Engineer: An aspartate in an acidic loop of our target, acylphosphatase, meets a histidine from each chain of our antibody Fv.

The target is: MVTRCFKITLGKVQGVFFRDSTKRKAADFDVLGSAINLANGSVEVIAQGSESGVNELLKWLQVGPEMAVVERVDEVAISDDLEFNDFTIG

The starting binder is: VH: EVQLVESGGGLVQPGGSLRLSCAASGFKKPIKVMHWVRQAPGKGLEWVARINTDTGDTRYADSVKGRFTISADTSKNTAYLQMNSLRAEDTAVYYCAKFTLNINGTPSSVWGQGTLVTVSS VL: DIQMTQSPSSLSASVGDRVTITCRASQDLLLAGRYYLAWYQQKPGKAPKLLIYWADKLQSGVPSRFSGSGSGTDFTLTISSLQPEDFATYYCQQGLYEEHTFGQGTKVEIK

Co-folded model of the target and the binder:
């Protein structure tokens, strides 16, 4: 069980539902966490699950949904004290 | 009832070593992340180290890197702090703590009562 | 590391007074839509006791005269009507990224 945090820099997001798509993909990989729009226009994704499940989600985050333009995915070290019961959008 | 109990504190000379233990009981699951936090006499709280028992990852405050080693025995639900090359400034009450930051529920913060380490000639 | 700066370092107040303690973080504490900031009370010879989590959520069993507020980098602990049992040192805490760090503490003394 690992917990990882990613900051997604997007180029264009019109009609792409990035956070909702992330939640759906997280479910495919049994990953809990959150996807939150930040004030600077990036998306914060916290992923908690098996190492393989989180890695698969990270792989998908490099591309995102069809309409998205993902410019960069940065990883930020995050506390392992976080616990999630669901994957939430905000 | 969840409980953390520290042991192993005492008087030691500068340059000496001590090993602290933190035994956890009453938790429904084995402890994944355990922290050590210390408090010198009349001073504030200083985070010292933590271990993630699932990944083996360890982190240390700059003030103790290279001298202290945190470890765990998951079969005993116990964390340890091996303190080597002790200095007078390491004199403190050492707490172990578990922080649980439940995003969808109520966070918790469990602390032991602390164990005193005195480093003095 | 995130630096946590508390103000004041100490204060003296009378029973019934409103007391305000501030905490400033060196960076924004927003994570997963919440401010990852806690307040602790510590009495002499005792382990710290959690009062406030997520910046403004009152821990169970803590009197309602305690409240937390703030956002971004600036946070406040307020005691609306100071009681004799509130003599203690108060700490803010973050553990957002790699290490937990504490403010230096605020000692509250009752006149």
């Amino acid at each position: 069980m690992v917990t990882r945090c990613f900051k997604i820099t997007l180029g264009k997001v019109q009609g792409v539902f990035f956070r909702d798509s992330t939640k759906r993909k997280a479910a495919d990989f049994d990953v809990l966490g959150s996807a939150i729009n930040l004030a600077n226009g990036s998306v914060e994704v916290i992923a908690q699950g098996s190492e393989s499940g989180v890695n698969e989600l990270l792989k998908w985050l490099q591309v995102g949904p069809e309409m998205a333009v993902v410019e960069r995915v940065d990883e930020v070290a995050i506390s392992d004290d976080l616990e999630f019961n669901d994957f939430t959008i905000g | 009832e969840v409980q953390l109990v520290e042991s192993g504190g005492g008087l030691v000379q500068p340059g000496g070593s001590l090993r602290l233990s933190c035994a956890a009981s009453g938790f429904k699951k084995p402890i994944k992340v355990m922290h050590w936090v210390r408090q010198a006499p009349g001073k504030g709280l200083e985070w010292v180290a933590r271990i993630n028992t699932d990944t083996g990852d360890t982190r240390y405050a700059d003030s103790v890197k290279g001298r202290f080693t945190i470890s765990a025995d998951t079969s005993k639900n116990t964390a340890y702090l091996q303190m080597n090359s002790l200095r007078a400034e390491d004199t403190a009450v050492y707490y172990c703590a578990k922080f649980t930051l439940n995003i969808n529920g109520t966070p918790s913060s469990v602390w032991g009562q602390g164990t005193l380490v005195t480093v003095s000639s | 590391d995130i630096q946590m700066t508390q103000s004041p370092s100490s204060l003296s107040a009378s029973v019934g007074d409103r007391v305000t303690i501030t905490c400033r973080a060196s960076q924004d504490l927003l994570l997963a839509g919440r401010y990852y900031l806690a307040w602790y009370q510590q009495k002499p010879g005792k382990a710290p006791k959690l009062l406030i989590y997520w910046a403004d959520k009152l821990q169970s069993g803590v009197p309602s005269r305690f409240s937390g507020s703030g956002s971004g980098t600036d946070f406040t602990l307020t005691i609306s009507s100071l009681q004799p049992e509130d003599f203690a040192t108060y700490y803010c805490q973050q553990g957002l990224y790699e290490e937990h760090t504490f403010g230096q503490g605020t000692k509250v003394e009752i006149k």

Analyst: That is target D81, numbering sequentially along each chain, and it hydrogen-bonds to heavy-chain H35 and light-chain H100. The structures and binding effects here, however plausible, are computed rather than measured. Each step is compared with the reference, the best design so far.

Engineer: What do heavy-chain D54Y and F99I do to the interaction?

Analyst: They are predicted to loosen it. Position 54 in CDR-H2 still only grazes target M1, as position 99 in CDR-H3 does target D81. Nearby, heavy-chain L101 and I103 lose packing against target D81 and L82 respectively, so the cost may be indirect.

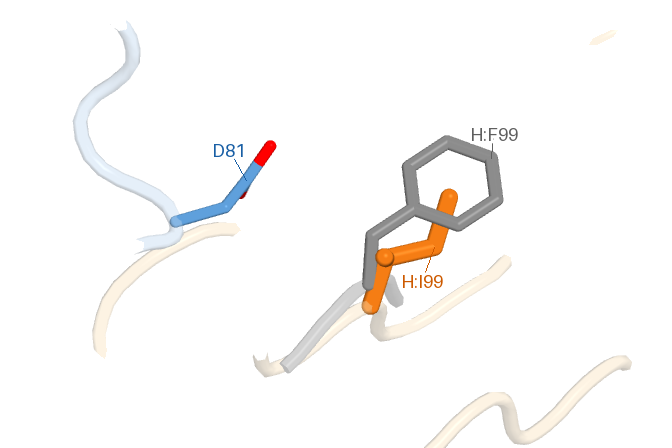
Heavy-chain F99I is shown with the old side chain gray, the new one orange and target D81 blue. Dashes in these pictures mark polar contacts in a single prediction; the text goes by what most predictions agree on, which may be fewer bonds.

Engineer: Can heavy-chain F99N with light-chain Y97L be regarded as beneficial?

Analyst: No, the pair is predicted to be highly detrimental. The original rings lie against target V76 on the light-chain side and just reach target D81 on the heavy-chain side. The variant cannot be placed reliably, so contacts cannot explain the loss.

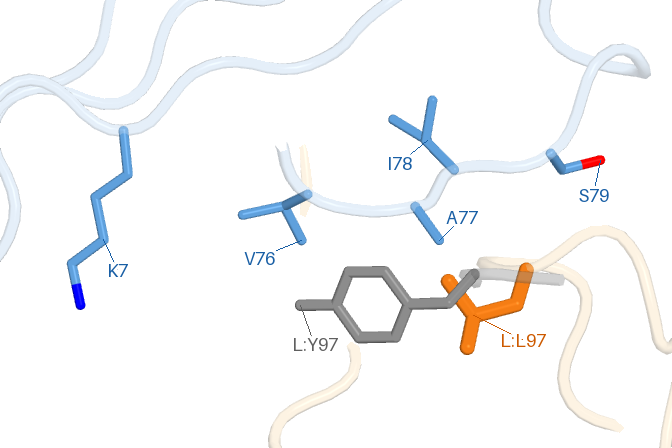
Light-chain Y97L appears with target K7 and V76 through S79.

Engineer: Is heavy-chain R50T with T100Y better, worse or a tie?

Analyst: Far worse, as modelled, with no dependable binding geometry. Threonine cannot reproduce heavy-chain R50's salt bridge to target D80, and tyrosine adds bulk where heavy-chain T100 meets target E83. Either could be responsible.

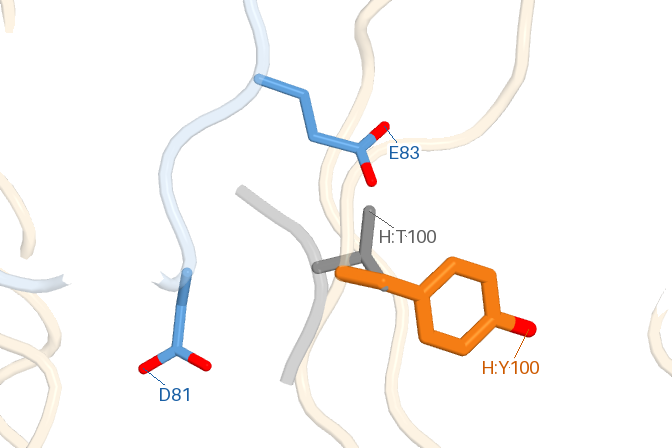
Heavy-chain T100Y is overlaid on the earlier pose beside target D81 and E83.

Engineer: Is binding diminished with heavy-chain K29S and N104G?

Analyst: Yes, predicted binding is diminished. Position 29 makes no lasting contact either way. In CDR-H3, glycine gives up asparagine's hydrogen bonds to the backbone of target N85 and D86. That seems the likelier cost, despite a new salt bridge from heavy-chain K98 to target E83.

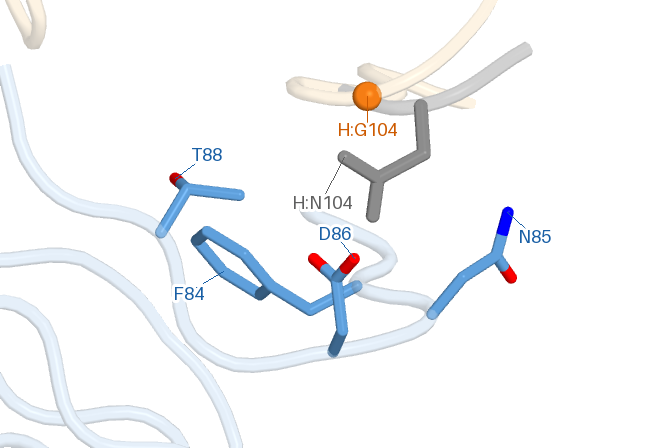
Heavy-chain N104G appears with target F84, N85, D86 and T88.

Engineer: Suppose heavy-chain V33L and light-chain Y36F were present. Would the binder be poorer?

Analyst: No, it is expected to be about as good. The leucine extends its packing from target D80 to D81, and the phenylalanine picks up target L82. Light-chain G95 loses its hydrogen bond to target S79, perhaps offsetting those gains. Ties are not carried forward.

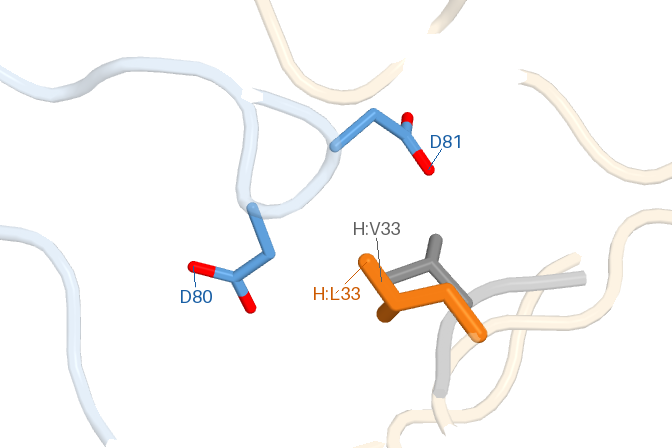
Heavy-chain V33L appears with target D80 and D81.

Engineer: Do heavy-chain V33Y and T100R compromise binding relative to the reference?

Analyst: Yes, severely, in the prediction. Both enlarge small residues that rest against target D80 and E83 respectively. Crowding might outweigh arginine's attraction to the acidic loop, but there is no trustworthy structure to confirm that.

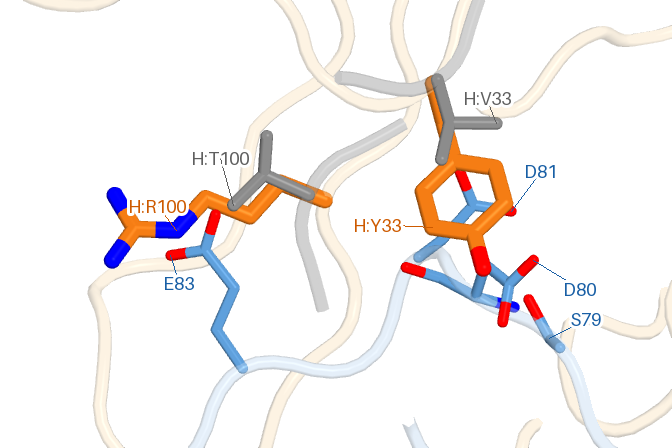
Heavy-chain V33Y and T100R are overlaid on the earlier pose near target D80, D81 and E83.

Engineer: What do heavy-chain T100I and light-chain E98N do to the interaction?

Analyst: They loosen the modelled interaction. Isoleucine keeps the contact with target E83, while asparagine trades packing on target A77 for a hydrogen bond to D80's backbone. Light-chain L31 loses target I46, and light-chain G95 its bond to target S79, suggesting an unfavorable shift in seating.

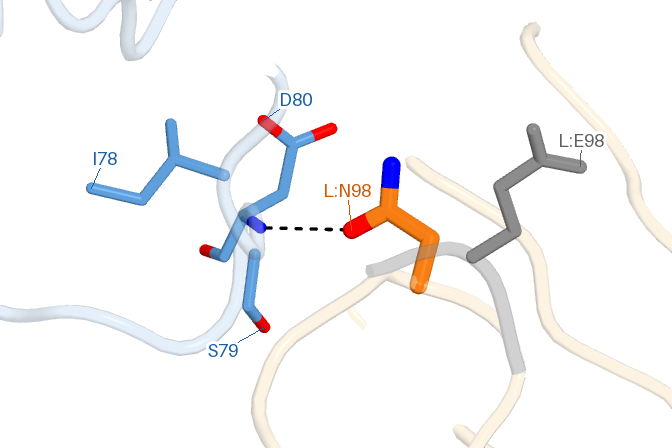
Light-chain E98N appears with target I78, S79 and D80, the old binder overlaid on the new pose.

Engineer: Can heavy-chain K98E with F99W be considered beneficial?

Analyst: No, the computed effect is inconsequential. Position 98 loses its faint contact with target E83, while tryptophan packs against and hydrogen-bonds to target D81. Packing on target L82 passes from heavy-chain L101 and I103 to light-chain Y36 and W54, apparently an even exchange. The starting design remains the reference.

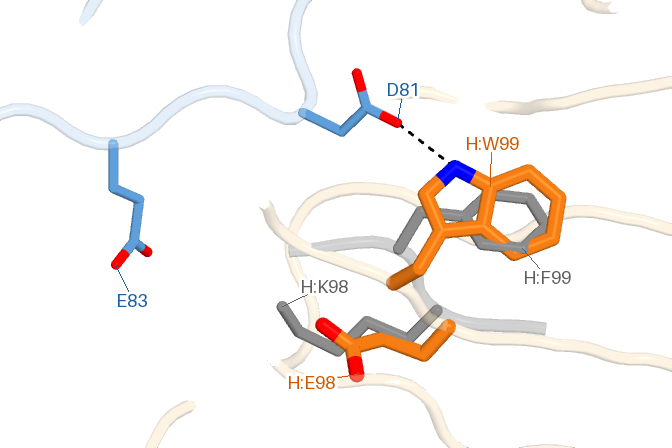
Heavy-chain F99W and K98E appear with target D81 and E83.

Engineer: Better, worse or a tie for heavy-chain N104Q with light-chain G33R and G95L?

Analyst: Better, by prediction, and all three enter the reference. Glutamine keeps the hydrogen bond to target N85's backbone and bonds to D86's side chain. In CDR-L1, arginine lies against target I36, which glycine only brushes, and hydrogen-bonds to the backbone of target G90. Leucine forfeits the bond to target S79. The added reach plausibly helps, though no replacement is isolated.

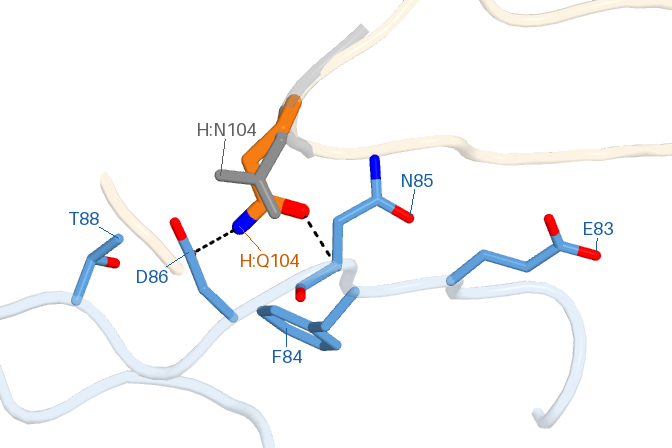
Heavy-chain N104Q appears with target E83 through D86 and T88.

Engineer: Is binding diminished with heavy-chain K32R and light-chain Y36M?

Analyst: No, predicted binding is enhanced, and both are kept. Where lysine has no stable contact, this CDR-H1 arginine rests against target M1 and hydrogen-bonds to the backbone of target D80 and L82. Its branched tip can donate in several directions, which may suit the loop. Methionine has less contact with target L82 than tyrosine does, and its contribution is unresolved.

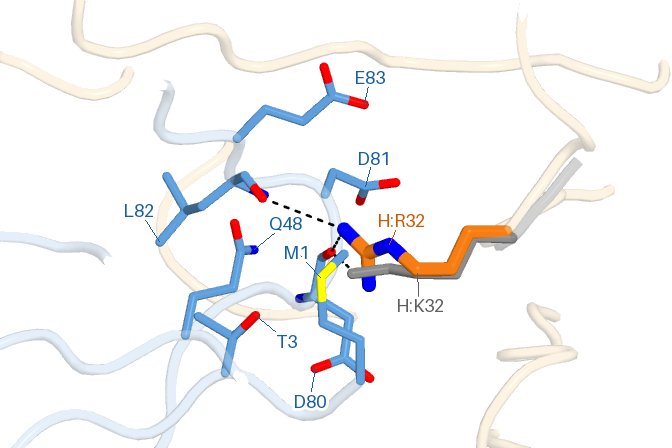
Heavy-chain K32R appears with target M1, T3, Q48 and D80 through E83.

Engineer: Suppose we had heavy-chain F99K with light-chain L31H and Y97H. Would the binder be poorer?

Analyst: Yes, much poorer, as computed. Lysine loses the ring's packing against target D81 without forming a salt bridge. Light-chain H31 gains a hydrogen bond to target E44 but loses target L82 and puts a polar ring against target I46 and I78. Light-chain position 97 still meets target A77. Lost hydrophobic character is a plausible cause.

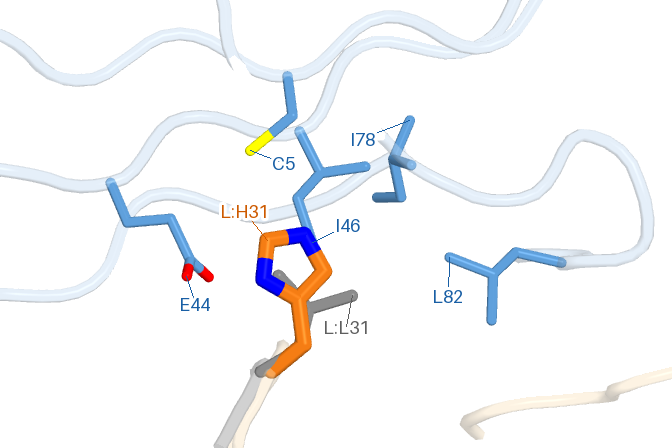
Light-chain L31H appears with target C5, E44, I46, I78 and L82.

Engineer: Do heavy-chain R50W and K98V compromise binding?

Analyst: Yes, they are predicted to. Tryptophan only skims target D80, where arginine forms a salt bridge, and valine drops a marginal contact with target E83. As with heavy-chain R50T, removing the aspartate's charge partner is the likely problem.

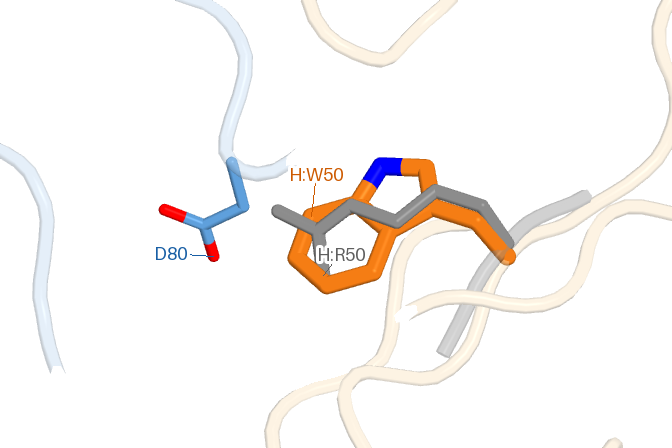
Heavy-chain R50W appears with target D80.

Engineer: What do heavy-chain I103M and light-chain Y97L do to the interaction?

Analyst: They tighten the predicted interaction and join the reference. Methionine retains isoleucine's packing against target L82 and F84 and its backbone bond to target E83, while leucine stays on target A77. Such similar contacts do not explain the gain. Light-chain Y97L is evidently tolerated here, which casts suspicion on its earlier partner, heavy-chain F99N.

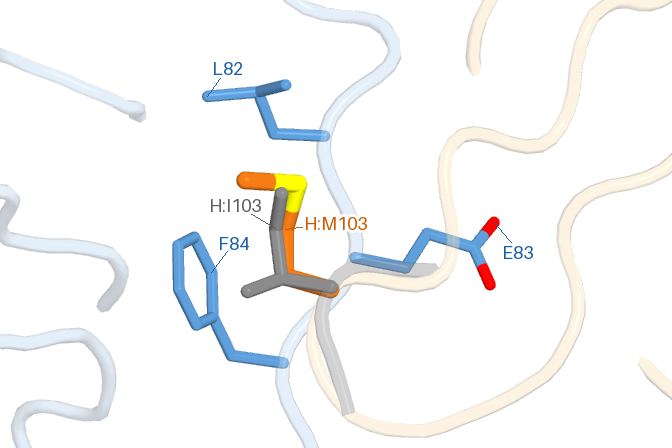
Heavy-chain I103M appears with target L82, E83 and F84.

Engineer: Can heavy-chain D54G and L101Y with light-chain L96R be regarded as beneficial?

Analyst: No, they are modelled as detrimental. Tyrosine and arginine preserve the backbone pairing with the target loop, and arginine adds a bond to target A77's backbone. However, tyrosine loses packing against target D81, glycine no longer reaches target M1, and heavy-chain Q104 loses its bond to target D86's backbone. The loop may fit less snugly.

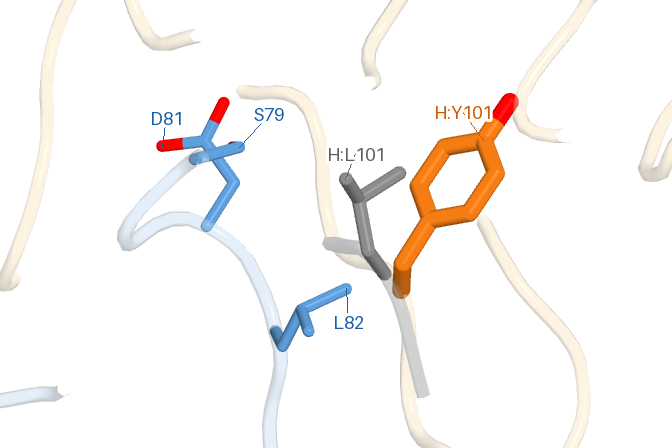
Heavy-chain L101Y appears with target S79, D81 and L82.

Engineer: Would you tag heavy-chain R32E with light-chain R33K as better, worse or a tie?

Analyst: A predicted tie. Glutamate loses the hydrogen bond to target D80's backbone. Lysine stays against target I36 but loses the bonds to the backbone of target N37 and G90. Heavy-chain D54 gains a bond to target M1, which hardly explains the tolerance, so neither arginine looks indispensable.

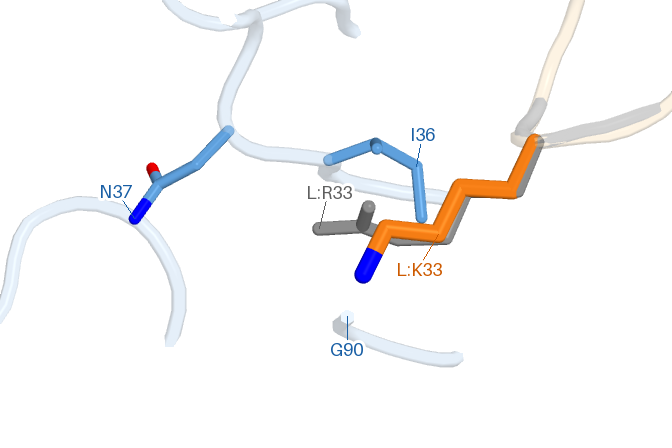
Light-chain R33K appears with target I36, N37 and G90.

Engineer: Is binding diminished with heavy-chain T55N and light-chain L96F?

Analyst: No, computed binding is undiminished. Heavy-chain position 55 stays at the fringe, near target V2. Phenylalanine keeps the backbone bond to target S79 and adds packing against target V76 and I78. Losses elsewhere, including light-chain L31's contact with target L82, may cancel that.

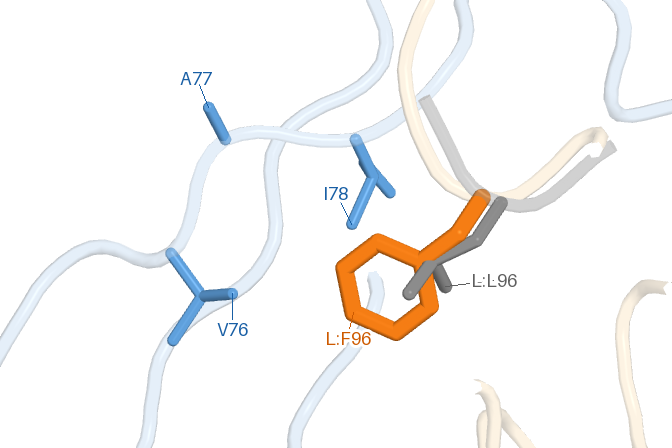
Light-chain L96F appears with target V76, A77 and I78.

Engineer: Suppose heavy-chain F99W and light-chain A32N were present. Would binding be poorer?

Analyst: No, it is expected to be much the same. Tryptophan makes fuller contact with target D81. Asparagine keeps the backbone bond to target E44 and adds a hydrogen bond to target S34, while light-chain R33 loses one to target N37. New polar contacts may merely repay the cost of shedding water.

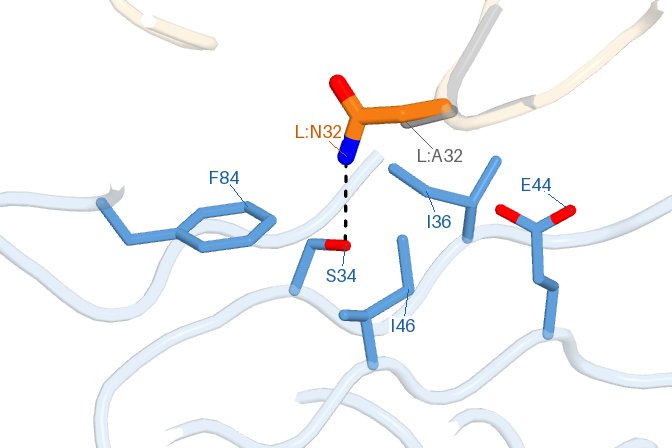
Light-chain A32N appears with target S34, I36, E44, I46 and F84.

Engineer: Do heavy-chain N52K and Q104T compromise binding relative to the reference?

Analyst: No, they match it in the prediction. Lysine turns a hydrogen bond with target D80 into a salt bridge. The shorter threonine hydrogen-bonds to target N85 but gives up glutamine's packing along target F84 through D86. The effects may balance.

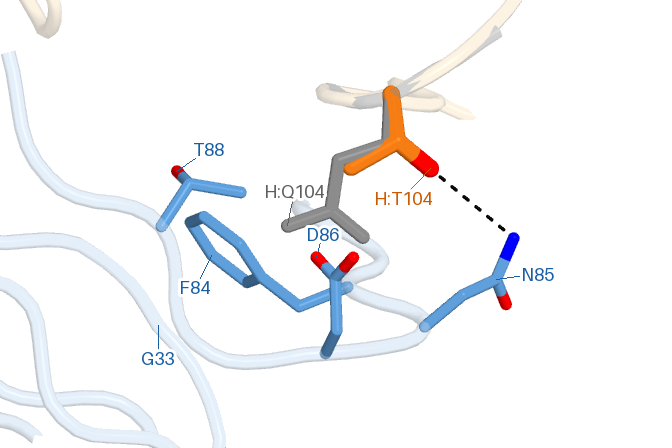
Heavy-chain Q104T appears with target G33, F84, N85, D86 and T88.

Engineer: Which design comes out best overall?

Analyst: The one carrying heavy-chain K32R, I103M and N104Q with light-chain G33R, Y36M, G95L and Y97L. It is predicted to bind far better than the start, with a confidently modelled interface.

Its sequence is: VH: EVQLVESGGGLVQPGGSLRLSCAASGFKKPIRVMHWVRQAPGKGLEWVARINTDTGDTRYADSVKGRFTISADTSKNTAYLQMNSLRAEDTAVYYCAKFTLNMQGTPSSVWGQGTLVTVSS VL: DIQMTQSPSSLSASVGDRVTITCRASQDLLLARRYMLAWYQQKPGKAPKLLIYWADKLQSGVPSRFSGSGSGTDFTLTISSLQPEDFATYYCQQLLLEEHTFGQGTKVEIK

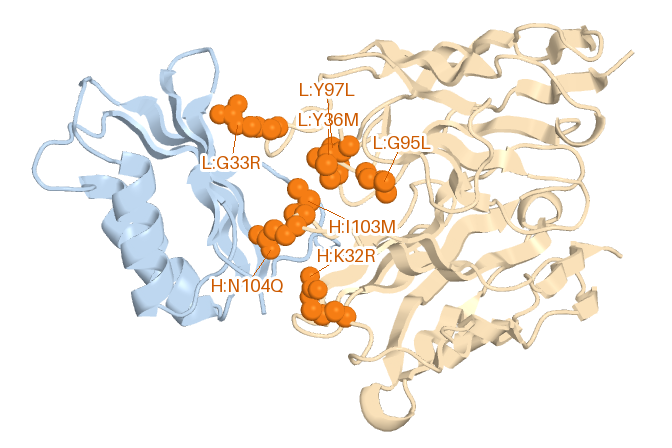
The final complex shows the target in pale blue and the binder in pale orange, with side chains that differ from the start as orange spheres.

Engineer: What does this target want from a binder?

Analyst: The predictions favor backbone pairing along its acidic loop: light-chain L96 with target S79, and heavy-chain L101 and M103 with target D81 and E83. They favor polar partners for the carboxylates, with heavy-chain R50 and N52 at target D80, and heavy-chain H35 and light-chain H100 at target D81.

Aliphatic side chains at heavy-chain 101 and 103 and light-chain 31 cover target I46, I78, L82 and F84. Heavy-chain 99 appears to want a large aromatic residue, and heavy-chain 104 a hydrogen-bonding one for target N85. Arginines at heavy-chain 32 and light-chain 33 extend the interface but seem replaceable.

The predictions disfavor variants that remove heavy-chain R50, enlarge heavy-chain T100, put tyrosine at heavy-chain 33 or 101, strip heavy-chain 104 to glycine, or make light-chain 31 polar. Because every replacement comes with others, each of these preferences remains an inference.